Reshaping a nanobody against a HicB antitoxin

A helix-borne tyrosine, its large ring set next to a glycine with no side chain at all, is the landmark of this binding site. It belongs to a type II toxin-antitoxin system HicB family antitoxin from a Chloroflexota bacterium, and the binder is a nanobody. Every structure and outcome here is computed by a prediction model, with no experiment to confirm it.

Target sequence: MIARTHLSPSEQLVLEELQAHPETRYQRSCPELNDLAREHGYTLQGLANALRPLVNKRYISEERVGRNIDFFYSPDGAGLTQPGQKRRFTVGFSSGEDGYIVASVPALPGCHSQGRTIEEARFNIREAMQGYLASLKFLGEPIPAEETVEQVEVSV

Starting nanobody: QVQLVESGGGLVQAGGSLRLSCAVSGRIASGFVFGWFRQAPGKEREFVATIRWGNGSTLYADSVKGRFTISRDTAKNMVFLQMNSLKIEDTALYYCAVALYYSAPFVSRSESYNYWGQGTQVTVSS

Computed backbone of the complex, before any changes:
């Protein structure tokens, strides 16, 4: 069962700030974050400590720039769509009931489709992914980052 | 974020009726699908009914067809489950849930639903 994700008050505050300024790069000790902390009764460190959980929950992104780490609201997470922009997700195909092929997207929980052939399932899962991602954009939810996937050989 | 709060559960005698309500807060798109699921102690969560937000189309588990009716009120952002002719085996914790994408073969699967309420207890006694 997928549990509801809850953000702490400081995490929500920081997320709202980054969402409001997607062009701004934040650091743990930047003036913008310090001003936000002062305005809402937090210490700078108290708000800055929300950055890592937000990255781990995939609401914001990080990028190393020299010796610093920049935090920002990702265009993927902001739901912004640009012409020609593409996203890549791993799709798993498995046997379903009555001869159908089931397609699922591990990074998008609940995104499923099927088809009578692999080609049909592939086409249908693409449509499902587009609808699912549009719903995330509508809600202002981040687009998940794909996790590492690999094949592992074992003796049976 | 979509938040779901169930209410209307309680104790009722077999043959009786209850109406469950699910208050939906947050933004709702016409493509969202709302469902009721139930879980009795020691059993897996079971599909009960689903309704597509935009057009009101419904699907029911065989075990509840003819006895339960799912509906929604788009003006009040509410989903309902009218339960009639209740049986002892209907005793369960009832959950409201929402799926962000409609896929007819999978709307009865709990894994298709992204946000869930905390549940409301329904207890049917003889």
């Amino acid at each position: 069962m997928i549990a509801r994700t809850h953000l702490s008050p400081s995490e929500q505050l920081v997320l709202e700030e980054l969402q409001a300024h997607p062009e701004t790069r934040y650091q743990r000790s930047c003036p913008e974050l310090n001003d936000l902390a002062r305005e809402h009764g937090y210490t700078l460190q108290g708000l800055a400590n929300a950055l890592r959980p937000l990255v781990n929950k995939r609401y914001i992104s990080e990028e190393r720039v020299g010796r610093n780490i920049d935090f920002f609201y990702s265009p993927d997470g902001a739901g912004l769509t640009q012409p020609g922009q593409k996203r890549r997700f791993t799709v798993g195909f498995s046997s379903g009931e009555d001869g159908y092929i089931v397609a699922s997207v591990p990074a998008l929980p609940g995104c499923h489709s099927q088809g009578r052939t692999i080609e049909e399932a592939r086409f249908n899962i693409r449509e499902a992914m587009q609808g699912y991602l549009a719903s995330l954009k509508f809600l202002g939810e981040p687009i998940p980052a794909e996790e590492t996937v690999e094949q592992v050989e074992v003796s049976v | 974020q979509v938040q779901l709060v169930e209410s209307g559960g309680g104790l009722v005698q077999a043959g009786g009726s209850l109406r469950l309500s699910c208050a939906v807060s947050g933004r709702i798109a016409s493509g969202f699908v709302f469902g009721w699921f139930r879980q009795a102690p020691g059993k897996e969560r079971e599909f009960v009914a689903t309704i597509r937000w935009g057009n009101g189309s419904t699907l029911y588990a065989d075990s509840v067809k003819g006895r339960f009716t799912i509906s929604r009120d788009t003006a009040k952002n509410m989903v309902f489950l009218q339960m009639n002719s209740l049986k002892i085996e209907d005793t369960a914790l009832y959950y409201c849930a929402v799926a962000l994408y409609y896929s007819a073969p999978f709307v009865s699967r709990s894994e298709s639903y992204n946000y869930w309420g905390q549940g409301t207890q329904v207890t049917v006694s003889s």

Numbering runs sequentially along each chain and follows no antibody scheme. At the start, the binder's CDR1 residues Arg27, Ala29 and Phe32 gather around target Phe138. In CDR3, Leu100 and Tyr101 lie along the same helix, with Tyr101 against the landmark, target Tyr132. Binder Pro105 and Phe106 reach the target's strands, and binder Asn114 hydrogen-bonds to Tyr132. Each step modifies the running best, initially this design, and is compared with it.

The first step combines A29S in CDR1 with S103N and P105Y in CDR3, and it comes out ahead in the prediction. Binder Ser29 rests on target Phe138 as alanine did. Binder Ser103 only grazed target His112, whereas the longer asparagine hydrogen-bonds to that residue's backbone and to target Gln114. Where proline met only Gln114, binder Tyr105 also covers target Tyr100 and Val102 and hydrogen-bonds to the Glu97 backbone. Fuller coverage of the strands probably helps, but the pose shifts too, and no single change can take the credit. All three are carried forward.

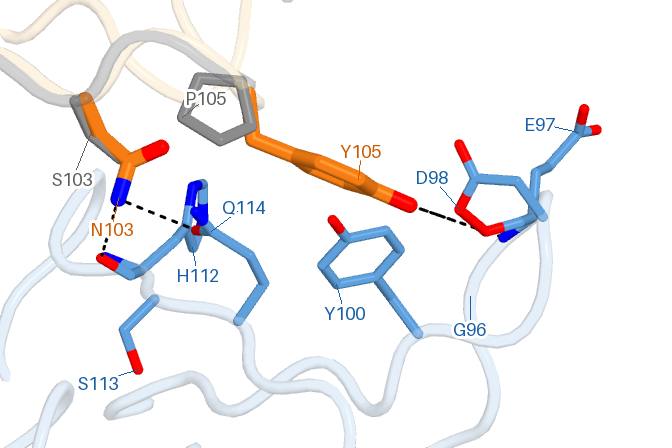
P105Y and S103N near target Glu97, Tyr100, His112 and Gln114, with old side chains gray, new ones orange and target residues blue. Each close-up shows one of several predicted models, with close polar atoms joined by dashes; some don't hold up in repeat predictions, and the text doesn't count them.

Next come F106Y and S110A in CDR3, a pair that underperforms in silico and is dropped. Binder Phe106 lies against target Val102, His112 and Ser113, and tyrosine loses Ser113. Binder position 110 has no consistent contact either way. The likelier cause is thus the added hydroxyl, which may fit poorly where a plain ring sat.

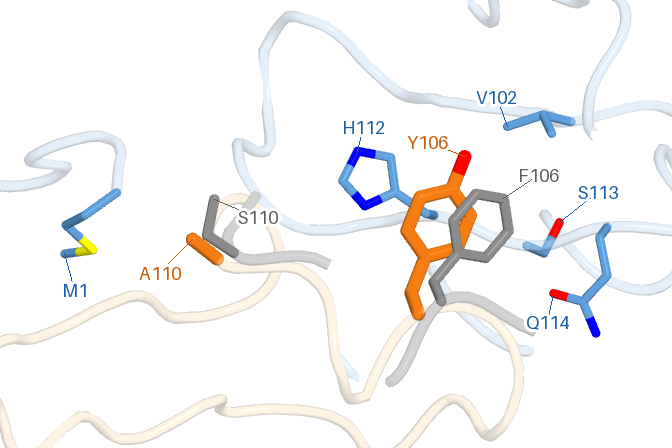
F106Y and S110A with target Val102, His112, Ser113 and Gln114.

With Y101I and E111Q in CDR3, the design is more likely to bind, by the model. Binder Ile101 keeps the tyrosine's contacts with target Ala128, Gly131 and Tyr132 and adds Cys111. A compact, branched hydrocarbon may settle more snugly among these mostly small residues. Binder Leu100 also trades target Leu139 for Tyr132. At binder position 111 the negative charge goes, but glutamine, like glutamate, only brushes target Gly110 and His112. Both changes join the running best, their separate contributions unknown.

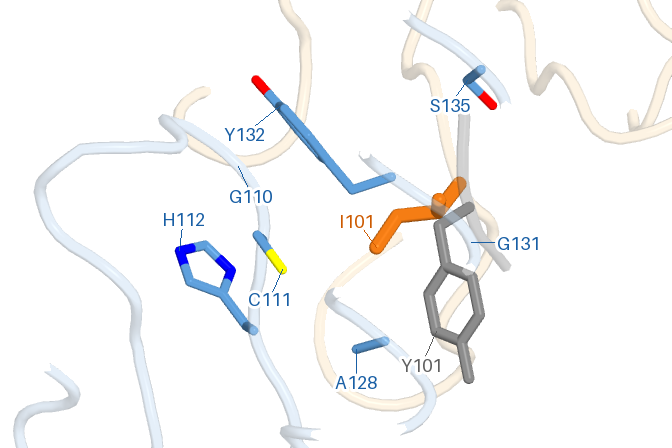
Y101I among target Cys111, Ala128, Gly131 and Tyr132.

L100T, on its own, is predicted to weaken binding sharply. Binder Leu100 lies against target Tyr132, Ser135 and Leu136, and its backbone hydrogen-bonds to Ser135. With threonine the model cannot place the nanobody reliably. The shorter, partly polar side chain presumably fails to cover this greasy stretch of helix, so leucine stays.

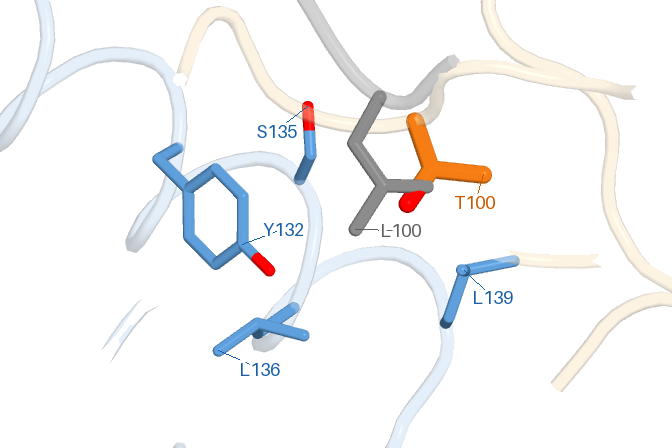
L100T, overlaid on the earlier pose, with target Tyr132, Ser135, Leu136 and Leu139.

The CDR3 change R109S falls far behind in the prediction, yielding no dependable complex. Binder Arg109 makes only glancing contact with target Glu97, too little to explain such a loss. It may supply a longer-range charge attraction or support the loop's shape, and it is retained.

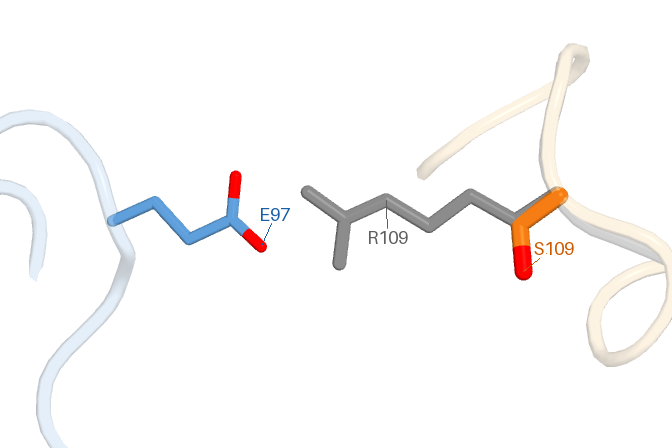
R109S, overlaid on the earlier pose, near target Glu97.

Together, R27N, I101D and Y115N make binding much less likely, by the model, and leave the pose uncertain. Binder Arg27 had leaned on target Phe138 and hydrogen-bonded to its backbone, while binder Tyr115, at the end of CDR3, had bonded to target Arg4 and Glu141. Asparagine has less reach than either. Aspartate would also put a charge into the largely nonpolar patch that binder Ile101 fills. Any of these could be responsible, and none is kept.

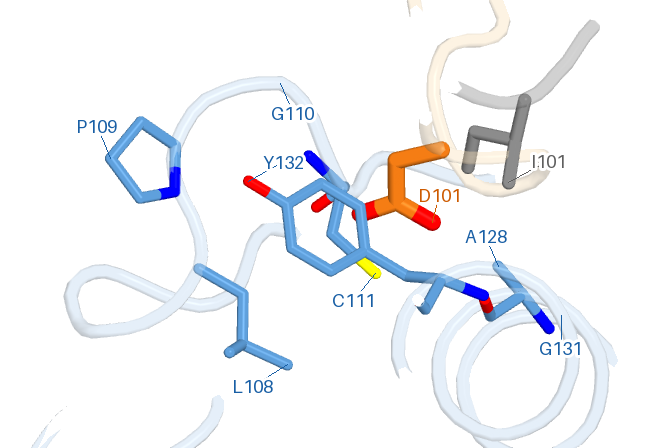
I101D, overlaid on the earlier pose, with target Cys111, Ala128, Gly131 and Tyr132.

The step pairing I101Y with N103Y underperforms heavily in silico. Back at binder position 101, tyrosine again misses target Cys111. Binder Tyr103 lies on target Ser113 and Gln114, bonding to the Gln114 backbone in place of the asparagine's hydrogen bond. Binder Ser112 gains a bond to target His112, but binder Leu100 slips from Tyr132 to Leu139 and binder Tyr105 loses target Tyr100. The bulky rings seem to unseat their neighbours, and the running best stands.

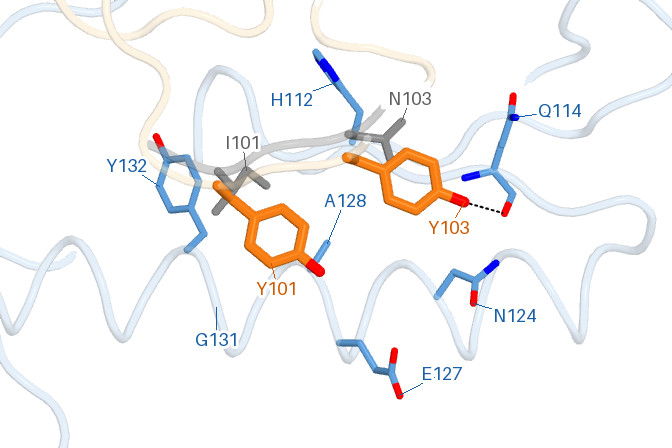
I101Y and N103Y with target His112, Gln114, Ala128, Gly131 and Tyr132.

N114V, a single CDR3 change, is predicted to strengthen binding and enters the running best. Binder Asn114 had hydrogen-bonded to target Tyr132 and the Pro109 backbone. Valine gives up those bonds and only skims them and target Ile2, Ala3 and Arg4, so the contacts do not account for the gain. One possibility is that the bonds barely repaid the cost of stripping water from the amide, a cost that a small nonpolar side chain avoids.

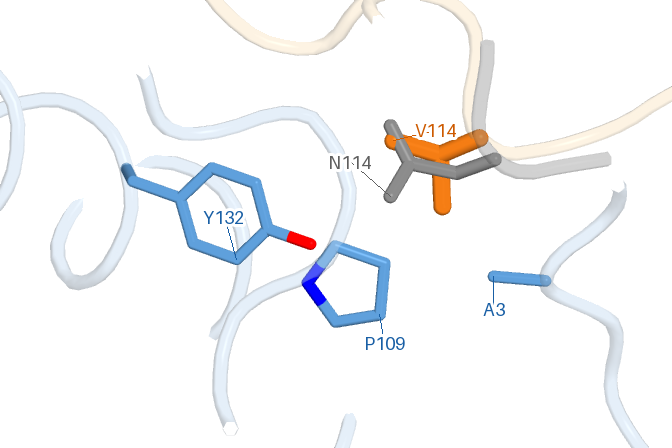
N114V beside target Ala3, Pro109 and Tyr132.

Combining R27Y and Y105H puts the design well behind in the prediction. Binder Tyr27 still touches target Phe138 but lacks arginine's bond to its backbone. Binder His105 retains only target Gln114, losing Tyr100, Val102 and the bond to Glu97. Both ends of the interface give something up, so the blame cannot be assigned, and neither change is adopted.

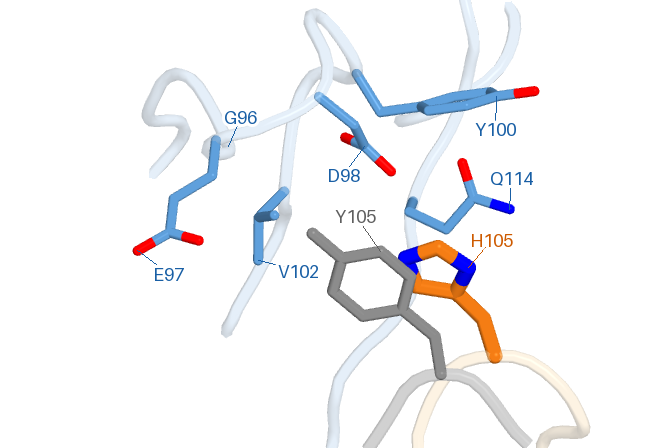
Y105H with target Glu97, Tyr100, Val102 and Gln114.

L100N leaves the nanobody far less likely to bind, by the model, with no trustworthy pose. In the running best, binder Leu100 contacts target Tyr132, Ser135 and Leu139. Asparagine is close to leucine in shape but polar, so its rejection suggests that this spot needs hydrophobic character as well as bulk.

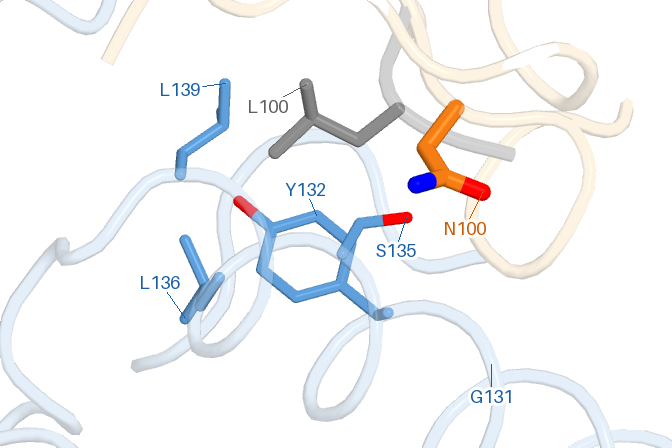
L100N, overlaid on the earlier pose, with target Tyr132, Ser135 and Leu139.

S110M performs about the same in silico. Neither serine nor methionine at this binder position holds a contact with the target, so the extra hydrophobic surface apparently has nothing to meet. Serine remains.

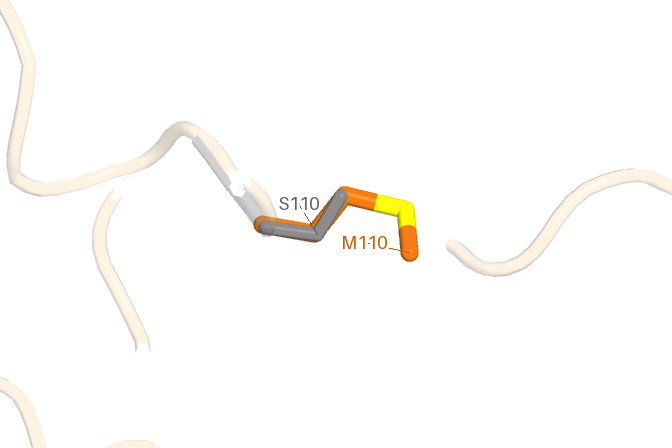
S110M, with no target residue close enough to be drawn.

The CDR3 trio I101R, S112N and Y115R is predicted to weaken binding greatly, and no reliable arrangement emerges. Arginine would force a long, charged side chain into binder Ile101's place against target Ala128 and Gly131. At binder position 115 it replaces a ring resting on target Arg4, inviting repulsion. Binder Ser112 had only skirted target Gly110 and His112. The new charges are the natural suspects, though untested separately, and the trio is discarded.

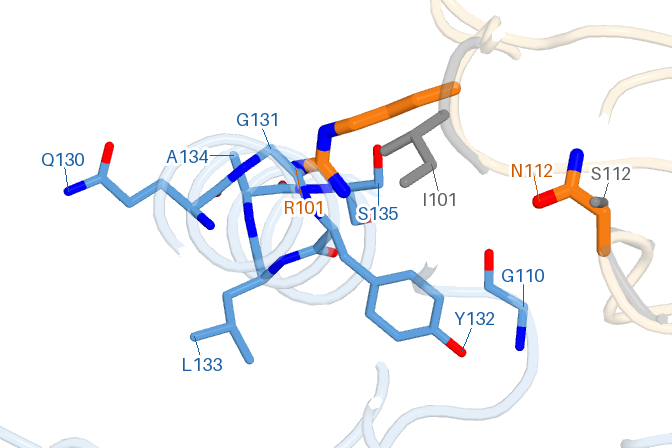
I101R and S112N, overlaid on the earlier pose, with target Gly110, Gly131, Tyr132 and Ser135.

Y105L with F106R underperforms by a wide margin in silico. Binder Leu105 keeps target Tyr100 and Gln114 but loses Val102 and cannot make the tyrosine's bond to Glu97. Binder Arg106 reaches target Val102 and His112 but not Ser113. Binder Asn103 regains its bond to the His112 backbone, which apparently cannot make up for the lost rings. Both aromatics stay.

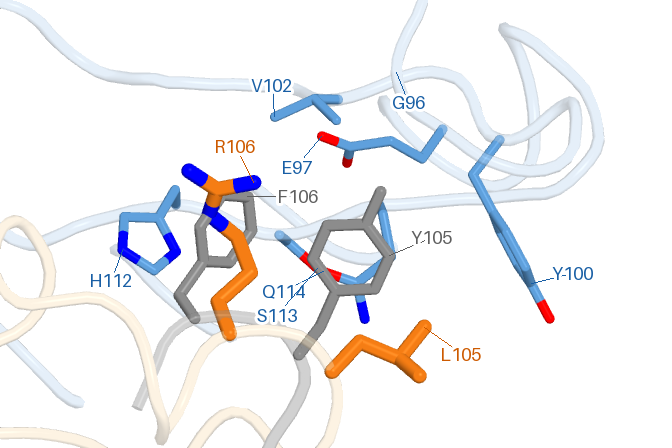
Y105L and F106R with target Glu97, Tyr100, Val102, His112 and Ser113.

At the same positions, Y105I and F106Y come out far behind in the prediction and are set aside. Binder Ile105 touches only target Gln114, binder Tyr106 again lacks target Ser113, and binder Tyr115 comes off target Arg4. Isoleucine probably cannot span the strand surface as tyrosine does.

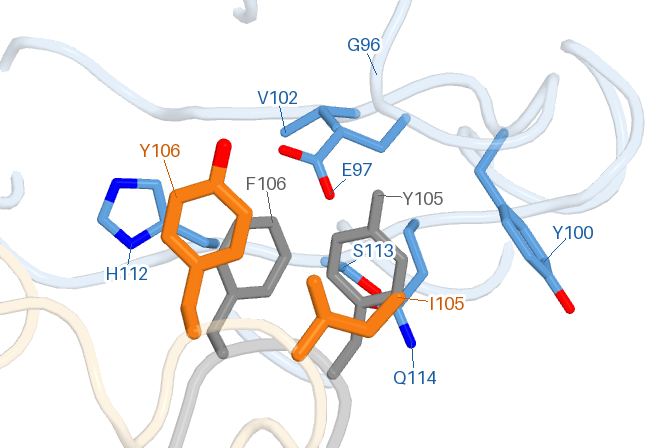
Y105I and F106Y with target Tyr100, Val102, Ser113 and Gln114.

When F106Y is joined by V114N, binding becomes much less likely, by the model, and the nanobody has no settled position. The step puts a hydroxyl on the ring that sits against target Val102 and restores the amide near target Tyr132. The loss agrees with the earlier preference for valine and adds to the suspicion of tyrosine at binder position 106. The running best is unchanged.

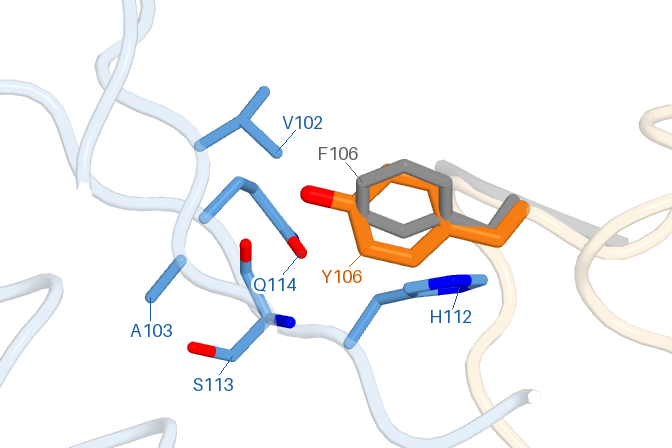
F106Y, overlaid on the earlier pose, with target Val102, His112 and Ser113.

S29D, L100S and Y105R are together predicted to weaken binding severely. The nanobody takes a different pose, in which binder Asp29 has left target Phe138 and binder Ser100 has left the helix. Binder Arg105 moves from the strands to target Tyr132 and forms a salt bridge with Glu141. An appealing new contact can thus accompany the loss of the original footing, and these changes are not kept.

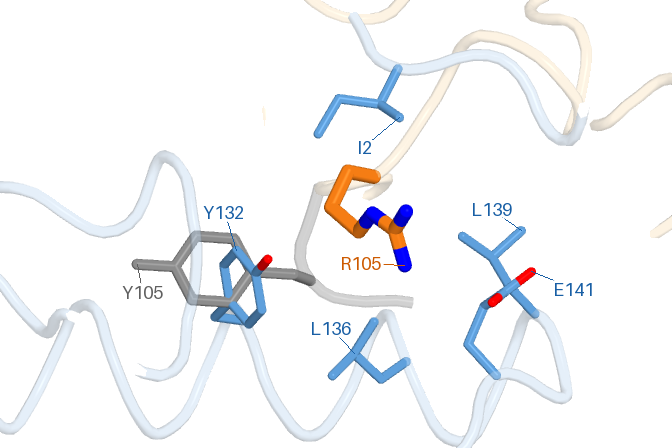
Y105R with target Tyr132 and Glu141, the old binder overlaid on the new pose.

V114M comes out behind in the prediction. Binder Met114 reaches target Leu136, which valine did not, and binder Leu100 picks up Leu136 too. The added contact does not explain the decline, though a long, flexible side chain may be costlier to fix in place. Valine is kept.

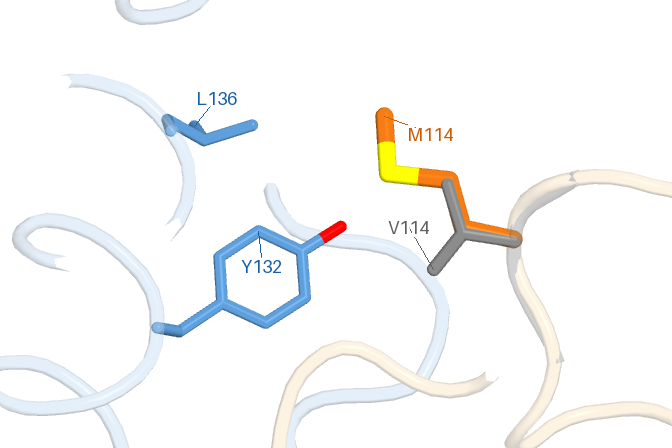
V114M with target Tyr132 and Leu136, the old binder overlaid on the new pose.

R27Y, S112R and V114I strongly underperform in silico, giving no credible pose. Tyrosine replaces the binder arginine that bonded to target Phe138, and larger side chains arrive where binder Ser112 and Val114 lightly touched the target near Gly110 and Pro109. Crowding is plausible, but the effects cannot be separated, and all three are dropped.

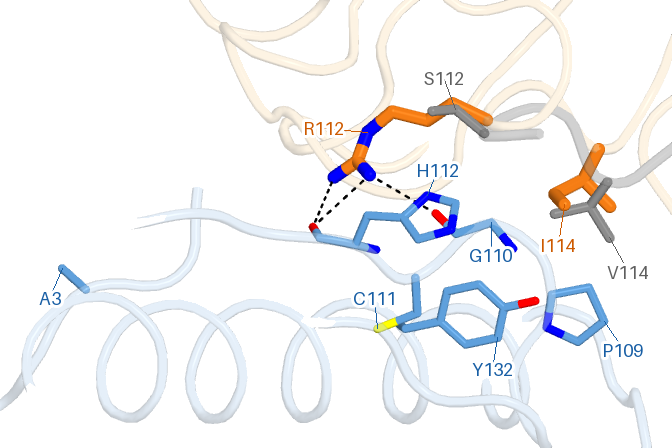
S112R and V114I with target Pro109, Gly110, His112 and Tyr132.

The best design overall carries A29S, Y101I, S103N, P105Y, E111Q and N114V. It far outperforms the starting nanobody in silico, and the model is confident of its interface.

Final nanobody: QVQLVESGGGLVQAGGSLRLSCAVSGRISSGFVFGWFRQAPGKEREFVATIRWGNGSTLYADSVKGRFTISRDTAKNMVFLQMNSLKIEDTALYYCAVALIYNAYFVSRSQSYVYWGQGTQVTVSS

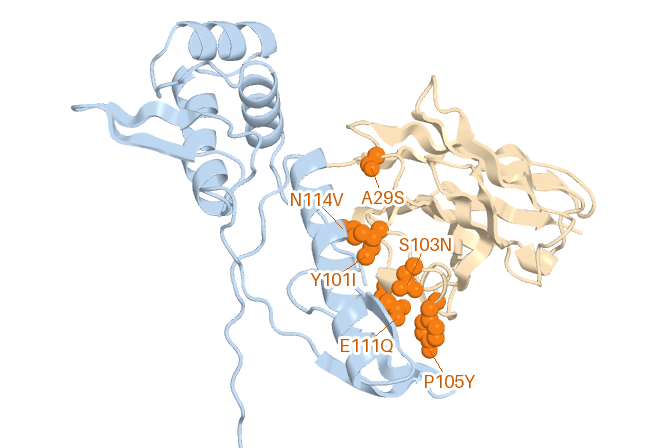
The whole final complex, with the target pale blue, the binder pale orange and side chains that differ from the start as orange spheres.

Against this target, the predictions favor a CDR3 that spans helix and strands. On the helix, they favor hydrophobic leucine at binder position 100, against target Tyr132, Ser135 and Leu139, and compact isoleucine at 101, reaching Cys111. On the strands, the favored set, supported only by combined changes, is binder Asn103 bonding to target Gln114, Tyr105 covering target Tyr100 and Val102, and Phe106 against target His112 and Ser113. Binder Arg109 is worth preserving and forms a salt bridge with target Glu97 in the final model. At the edges, binder Arg27 and Phe32 hold target Phe138, binder Tyr115 rests on target Arg4, and small, nonpolar valine is preferred at binder position 114.

The predictions argue against polar side chains at binder position 100 and against asparagine or methionine at 114. Less directly, they discourage charge at 101 and replacing Arg27 or the rings at 105, 106 and 115. Extra hydrogen bonds or contacts do not by themselves promise stronger predicted binding.